A tyrosine on a helix near the end of the target chain stood out at this binding site, offering both a broad aromatic face and a hydroxyl group. The target was a DUF3343 domain-containing protein from Bacillota, and its partner was a 92-residue minibinder. All the structures and binding outcomes here came from computation, and none was measured.

Target sequence: MVNKRAEDLVITFTVFTFPSSHHALRAEKICKEAGFPALLVPLPREISSDCGVSLVLSIEMRHKCDDLLKRVGIPVEGIYPLTREGRQARMWQRYLTGACSSI

Starting binder: SEERLRRIWRELIPELIEKLERFVGGDKELRDEIKSLVRRLISASKALAESSDDPEKFISRAMFLREALEQFERGDDEAAARLFLRVLRQYQ

A model of the two together, with the target as the first chain:
């Protein structure tokens, strides 16, 4: 039997990186004000060994978020896919896709 | 009870900031105390998310704090402490 439990789900997210934590914090505020679900997290080690702040969104929000940040003038250093699994991936996905539902 | 949880949360933030500043300044013996305070903040944030009219804020704070604690524990703790400080100051 193949294990298909939700705990084993692999989910790909979009991660935006910034020249400084100041820009990341501004980007989170801008996304929140525009109604884009976004999650502030420490910069994942898969992307950089540096200890910074990054912004995670659902994978389908990549272009919308990029366009928004460009319009506002927030510099973006990079945009990367990030794969997570298990309980943490489920919590991120629920938060990033359930803006008006049970959180 | 929500007022008590908010008070606990507000009281922990200044204490954690002070200890993180000392940690970055060389007082590395505060490591376990800092981890304990962060865990208490995560717990308070989760409890507030369950009782608040604005749960999104507290859920995102708990998620950030959990990820930041994990990074702090993995050994790049001075850089993680500086990250903590920058974000926590926004919570005041």
């Amino acid at each position: 039997m193949v294990n298909k439990r939700a705990e084993d789900l692999v989910i790909t997210f979009t991660v935006f990186t910034f020249p400084s934590s100041h820009h990341a914090l501004r980007a989170e505020k801008i996304c929140k004000e525009a109604g884009f679900p976004a999650l502030l997290v420490p910069l994942p080690r898969e992307i950089s060994s540096d200890c910074g702040v990054s912004l995670v969104l659902s994978i389908e929000m990549r272009h919308k978020c990029d366009d928004l940040l460009k319009r506002v003038g927030i510099p973006v250093e990079g945009i990367y896919p990030l794969t997570r699994e298990g309980r943490q991936a489920r919590m991120w996905q629920r938060y990033l896709t359930g803006a008006c539902s049970s959180i | 009870s929500e007022e008590r949880l908010r008070r606990i949360w507000r009281e922990l933030i200044p204490e954690l900031i002070e200890k993180l500043e000392r940690f970055v300044g060389g007082d590395k013996e505060l490591r376990d105390e800092i981890k304990s305070l962060v865990r208490r903040l995560i717990s308070a944030s989760k409890a507030l998310a369950e009782s608040s009219d604005d749960p999104e804020k507290f859920i995102s704070r708990a998620m950030f704090l959990r990820e930041a604690l994990e990074q702090f524990e993995r050994g790049d703790d001075e850089a993680a402490a500086r990250l903590f400080l920058r974000v926590l100051r926004q919570y005041q």

The binder's third helix met that tyrosine, Y95, through E56, I59, S60 and M63. Further along, binder F64 lay against the target's L40, V41 and P42, while the fourth helix set L83 against target P42, G52 and V53. Each round made substitutions in the baseline, meaning the best binder so far.

## Round 1: E67→Y

The substitution E67→Y, in helix 3, was predicted to bind worse than the starting design. The glutamate had rested against target P42 and hydrogen-bonded to Q88. With tyrosine there, the binder could not be placed reliably, so the cause is an inference: a bulky ring may have been unable to reproduce that polar contact. E67 stayed.

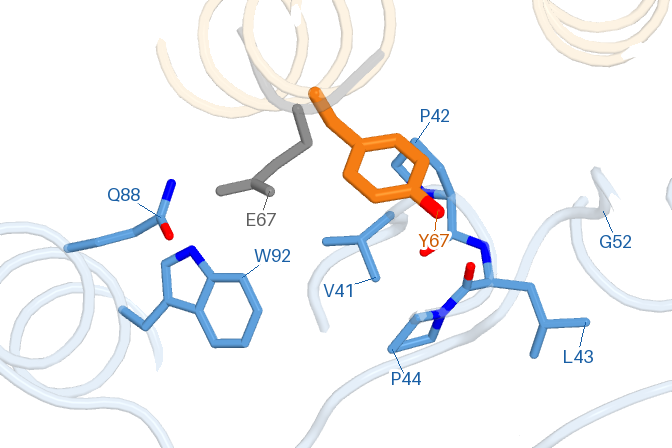
E67→Y overlaid on the baseline pose near target P42, Q88 and W92, with the old side chain gray, the new one orange and target residues blue. Each close-up shows one of several predicted models, with close polar atoms joined by dashes; a bond that most other predictions lack is treated as absent in the text.

## Round 2: E56→Q and F64→W

Together, E56→Q and F64→W in helix 3 were predicted to diminish binding, and both were dropped. E56 had hydrogen-bonded to target Y95, and F64 had covered target L40, V41 and P42. The variant gave no dependable arrangement. Tryptophan may have been too large for the phenylalanine's place, but the two effects could not be separated.

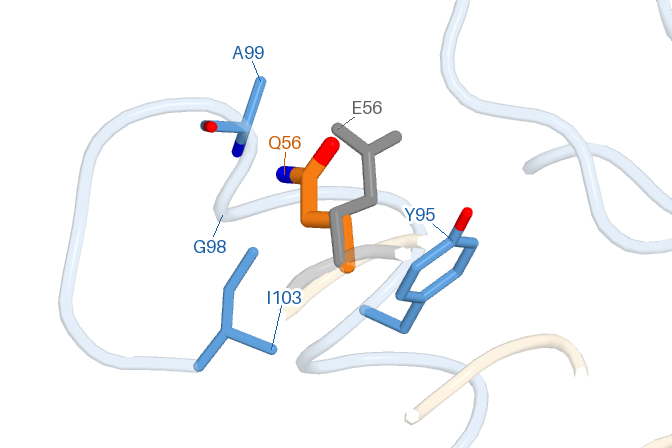
E56→Q superimposed on the baseline pose, beside target Y95 and I103.

## Round 3: F64→L and E67→A

A binder carrying F64→L and E67→A was predicted to bind worse. Both original side chains had touched target P42, and alanine could not supply the glutamate's hydrogen bond to target Q88. Shrinking both plausibly left this patch underfilled, though no trustworthy complex emerged to show it. The baseline stood.

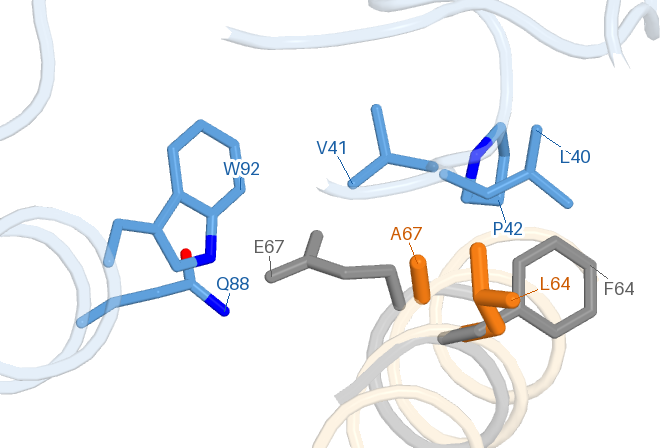
F64→L and E67→A laid over the baseline pose, with target L40, V41, P42 and Q88.

## Round 4: I59→K

Predicted binding was about the same with I59→K in helix 3, which was not adopted. Isoleucine had touched target Y95 and I103. Lysine kept only Y95, while binder E56 gained contact with target K32. The hydrocarbon stem of lysine can lie along an aromatic ring, which may explain why the charge was tolerated.

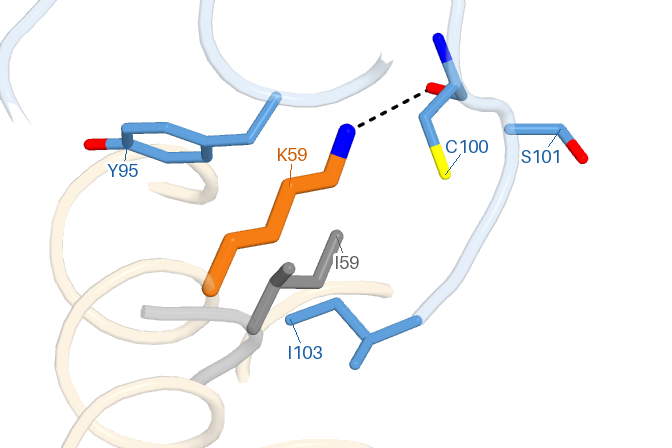
I59→K beside target Y95, C100 and I103.

## Round 5: Q71→K

Q71→K, late in helix 3, was predicted to diminish binding and was discarded. The glutamine had only grazed target P42 and L43, and the lysine variant's position on the target was uncertain. Such faint contacts did not explain the loss.

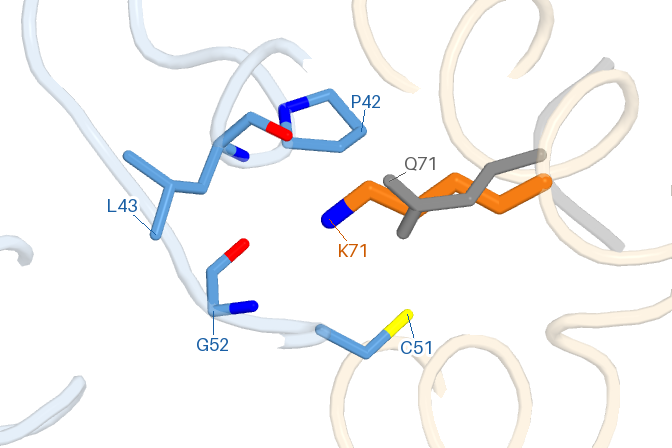
Q71→K overlaid on the baseline pose, near target P42 and L43.

## Round 6: E56→M

With E56→M, the binder was predicted to bind about as well as before. Methionine still lay against target Y95 but gave up the hydrogen bond to it. Either that bond contributed little or nonpolar contact made up for it. The starting design remained the baseline.

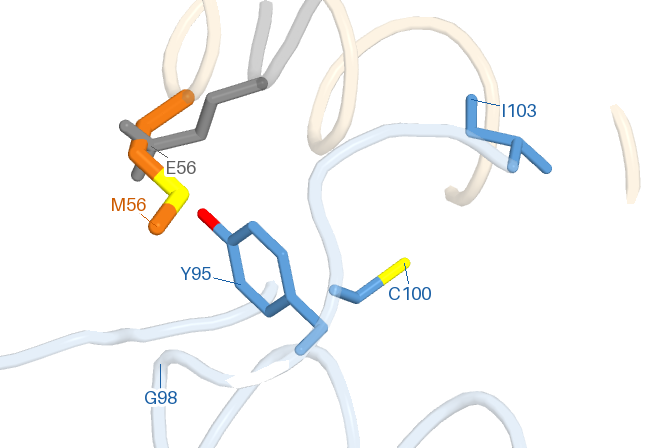
E56→M with target Y95, G98, C100 and I103.

## Round 7: A80→M

A80→M, in helix 4, was predicted to boost binding greatly. Alanine had made no lasting contact with the target, whereas methionine reached its P42 and C51. Elsewhere, binder E56 gained a salt bridge to target K32. The long, flexible side chain probably filled vacant space between the proline and cysteine, both good partners for a nonpolar group. This variant became the baseline.

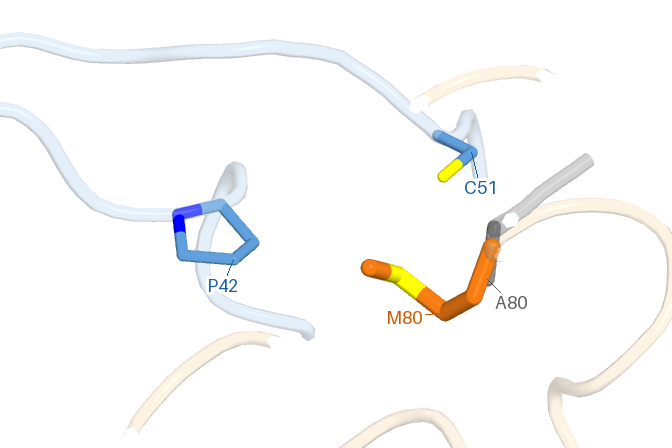
A80→M beside target P42 and C51.

## Round 8: F64→L

Made alone on the new baseline, F64→L was predicted to bind far worse, so F64 was retained. Its ring had spanned target L40, V41 and P42, and with leucine no well-defined complex was found. Since leucine is also hydrophobic, the size and flat shape of phenylalanine seemed to matter on this strand.

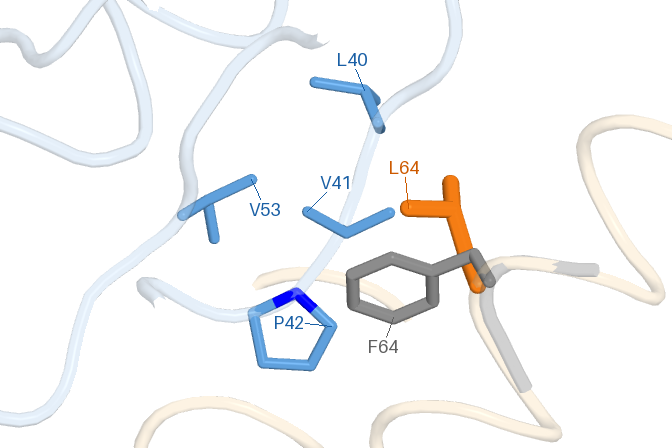
F64→L superimposed on the baseline pose, with target L40, V41, P42 and V53.

## Round 9: Q90→R

Q90→R, near the end of helix 4, left predicted binding essentially unchanged and was not carried forward. Both side chains leaned on target L25. A leucine offers no partner for a charge, so the contact probably relied on the methylene groups that glutamine and arginine share.

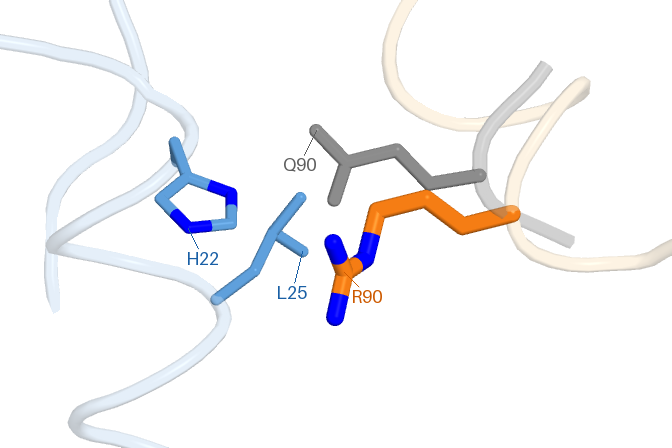
Q90→R near target H22 and L25.

## Round 10: E56→R and S60→G

The helix 3 pair E56→R and S60→G was predicted to bind better, and both joined the baseline. E56 had formed a salt bridge with target K32 and a hydrogen bond with Y95. Arginine gave up K32, lay against Y95 and hydrogen-bonded to its backbone. Binder S60 had hydrogen-bonded to target K32 and touched Y95, while glycine merely brushed L39 and Y95.

Arginine's long reach suits a backbone carbonyl, and removing the serine side chain may have given the tyrosine room. Neither substitution was tested alone, so the gain belonged to the pair.

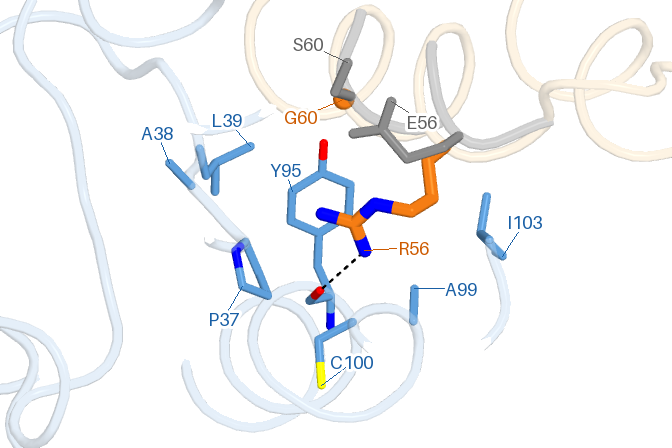
E56→R and S60→G with target L39, Y95 and neighboring residues.

## Round 11: A68→M

A68→M in helix 3 was predicted to boost binding and was kept. Alanine had scarcely reached target P42, but methionine settled against it. Binder M80 lost its own contact with that proline, while binder I59, L83 and Q90 picked up target C100, C51 and H22, respectively. Better coverage of the proline, with a small resettling of the interface, was a plausible cause.

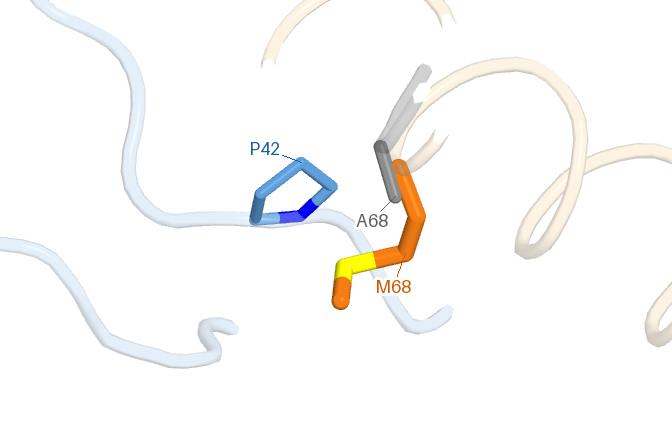
A68→M beside target P42.

## Round 12: R56→I and I59→R

Combining R56→I with I59→R was predicted to diminish binding sharply, and the baseline was left alone. R56 had hydrogen-bonded to the backbone of target Y95, which an isoleucine side chain cannot do, and I59 had touched target Y95 and C100. The variant had no reliable placement. Methionine at 56 and lysine at 59 had each been tolerated earlier, so side-chain shape, the combination or the altered baseline may have been responsible.

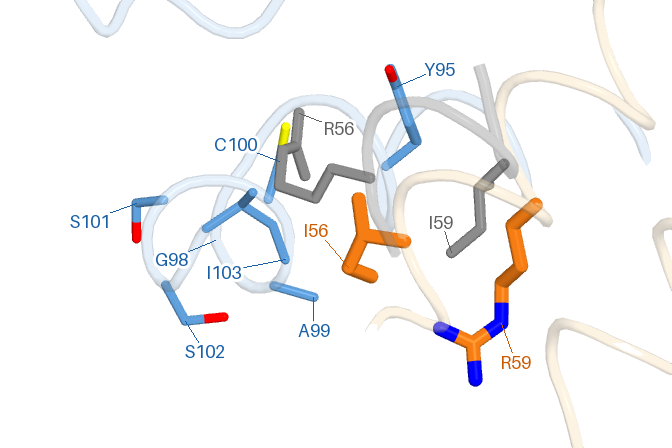
R56→I and I59→R near target Y95, C100 and I103.

## Round 13: K46→Q

The binder was predicted to bind worse with K46→Q in helix 2. Lysine had reached target I103, the last residue of that chain, whereas glutamine made no persistent contact. The longer hydrocarbon stem probably supplied useful packing at this edge, and K46 was retained.

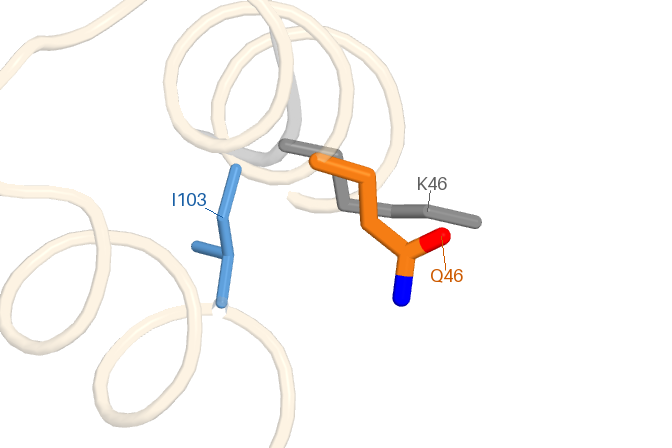
K46→Q beside target I103.

## Round 14: A79→Y

A79→Y in helix 4 was predicted to bind far worse and was set aside. Tyrosine preserved alanine's contact with target C51 and added a hydrogen bond to the backbone of target D50. However, binder M80 moved off target C51 and onto P42. The large ring may have crowded its neighbor, costing more than the new bond returned.

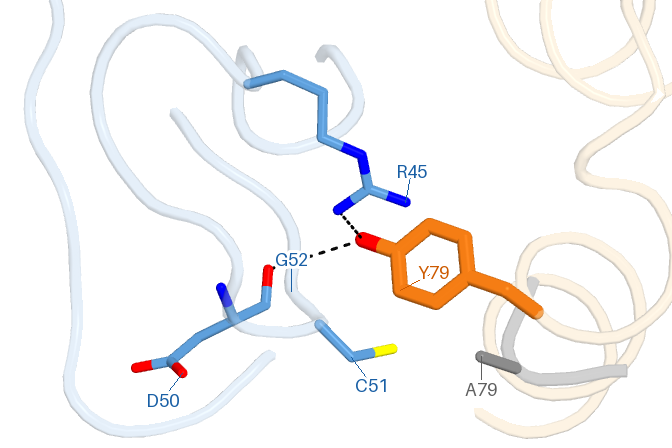
A79→Y with target R45, D50, C51 and G52.

## Round 15: L83→H

L83→H, also in helix 4, was predicted to diminish binding severely. Leucine had nestled against target C51, G52 and V53, and with histidine the binder found no clear seat. A rigid, polar ring was probably a poor match for this close, largely nonpolar surface. L83 stayed.

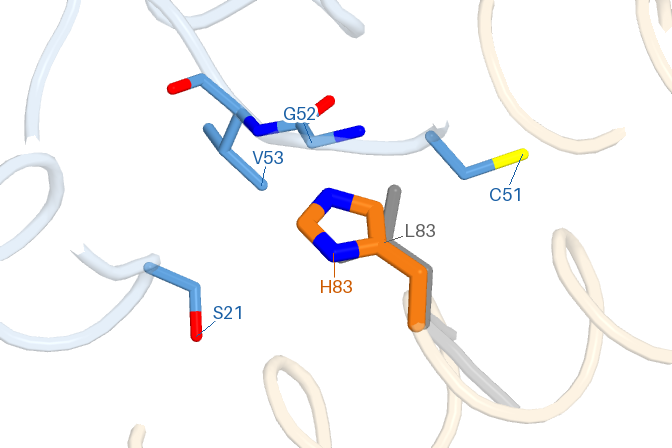
L83→H overlaid on the baseline pose, among target S21, C51, G52 and V53.

## Round 16: M63→L and E73→D

The variant with M63→L and E73→D, both in helix 3, was predicted to bind worse and was not kept. M63 had touched target L39, M91, W92 and Y95, and leucine exchanged W92 for I103. Binder L83 also lost target C51, and binder Q90 lost target H22. Position 73 made no steady contact in either form, so the branched leucine was the likelier cause, though it was never isolated.

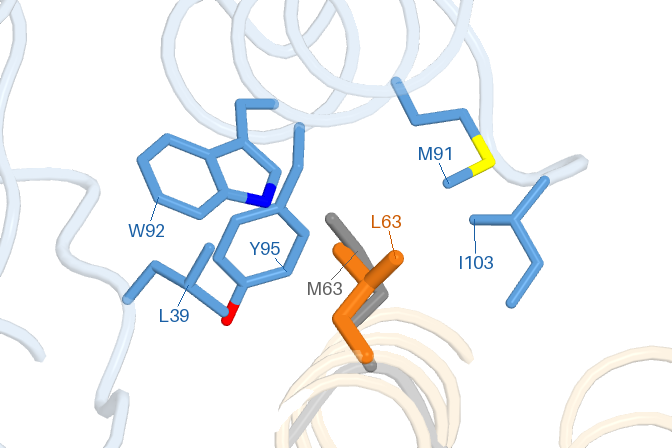
M63→L among target L39, M91, W92, Y95 and I103.

## Round 17: L83→Y and Y91→R

Made together in helix 4, L83→Y and Y91→R were predicted to bind far worse, and both were discarded. L83 had fitted against target C51, G52 and V53, and Y91 against target L25. No credible complex resulted. Each substitution brought a more polar group to a nonpolar contact, so either could have contributed.

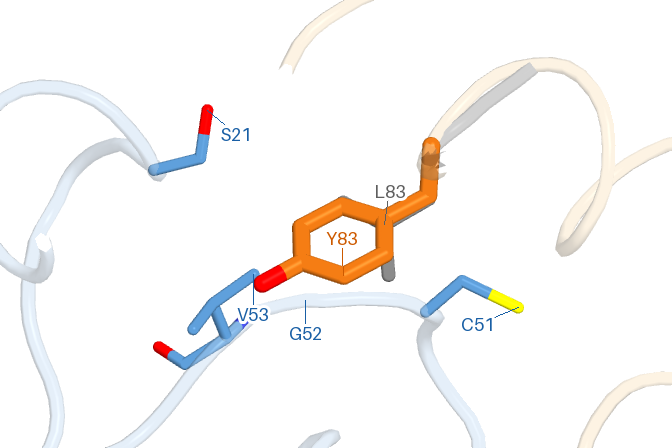
L83→Y laid over the baseline pose, near target C51, G52 and V53.

## Round 18: Q71→A and L83→F

Q71→A in helix 3 with L83→F in helix 4 was predicted to diminish binding greatly, leaving the baseline in place. Q71 by now rested on target P42, and L83 on target C51, G52 and V53. The variant's contacts could not be established. Every ring tried at 83 had accompanied a large loss, which suggested limited room, although trimming Q71 may also have mattered.

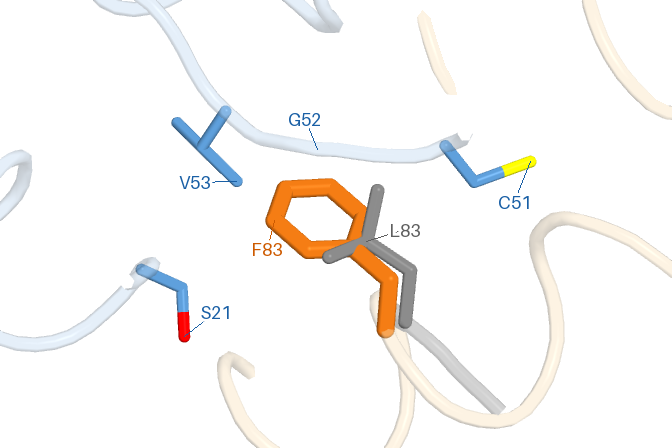
L83→F superimposed on the baseline pose, with target S21, C51, G52 and V53.

## What the target favored

The best design came from round 11 and carried E56→R, S60→G, A68→M and A80→M. It was predicted to bind far better than the start, with a well-defined modelled interface.

Final binder: SEERLRRIWRELIPELIEKLERFVGGDKELRDEIKSLVRRLISASKALAESSDDPRKFIGRAMFLREMLEQFERGDDEAMARLFLRVLRQYQ

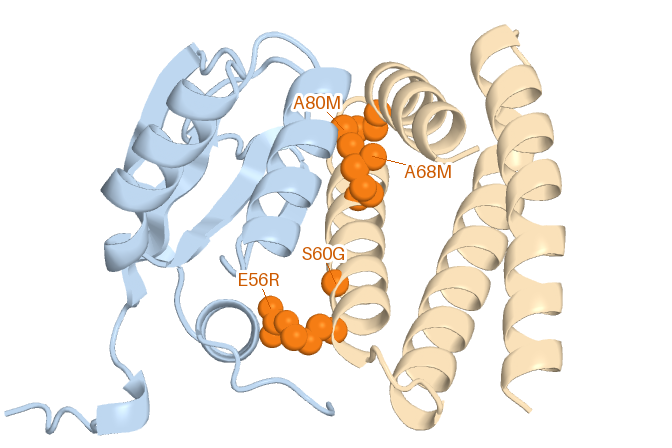
The whole final complex, with the target pale blue, the binder pale orange and side chains that differ from the start as orange spheres.

The predictions favored a nonpolar center with closely matched shapes. Flexible methionines at binder positions 68 and 80 reached target P42 and C51, phenylalanine at 64 covered the target's L40 and V41, and leucine at 83 fitted its C51, G52 and V53, with a small alanine nearby at binder position 79.

Around target Y95, they favored binder R56 together with G60, alongside I59 and M63. They also favored keeping binder E67, which ended up hydrogen-bonded to target Q88 and W92, and binder K46 against target I103. Binder position 90 accepted either glutamine or arginine.

The predictions argued against rings at binder positions 67, 79 and 83, leucine at 64, lysine at 71 and glutamine at 46. Replacing binder M63 or Y91, or putting tryptophan at 64, was disfavored only in combination with other substitutions, as was the pairing of I56 with R59. The clearest predicted gains came from extending alanines into open nonpolar space while leaving the well-fitted side chains in place.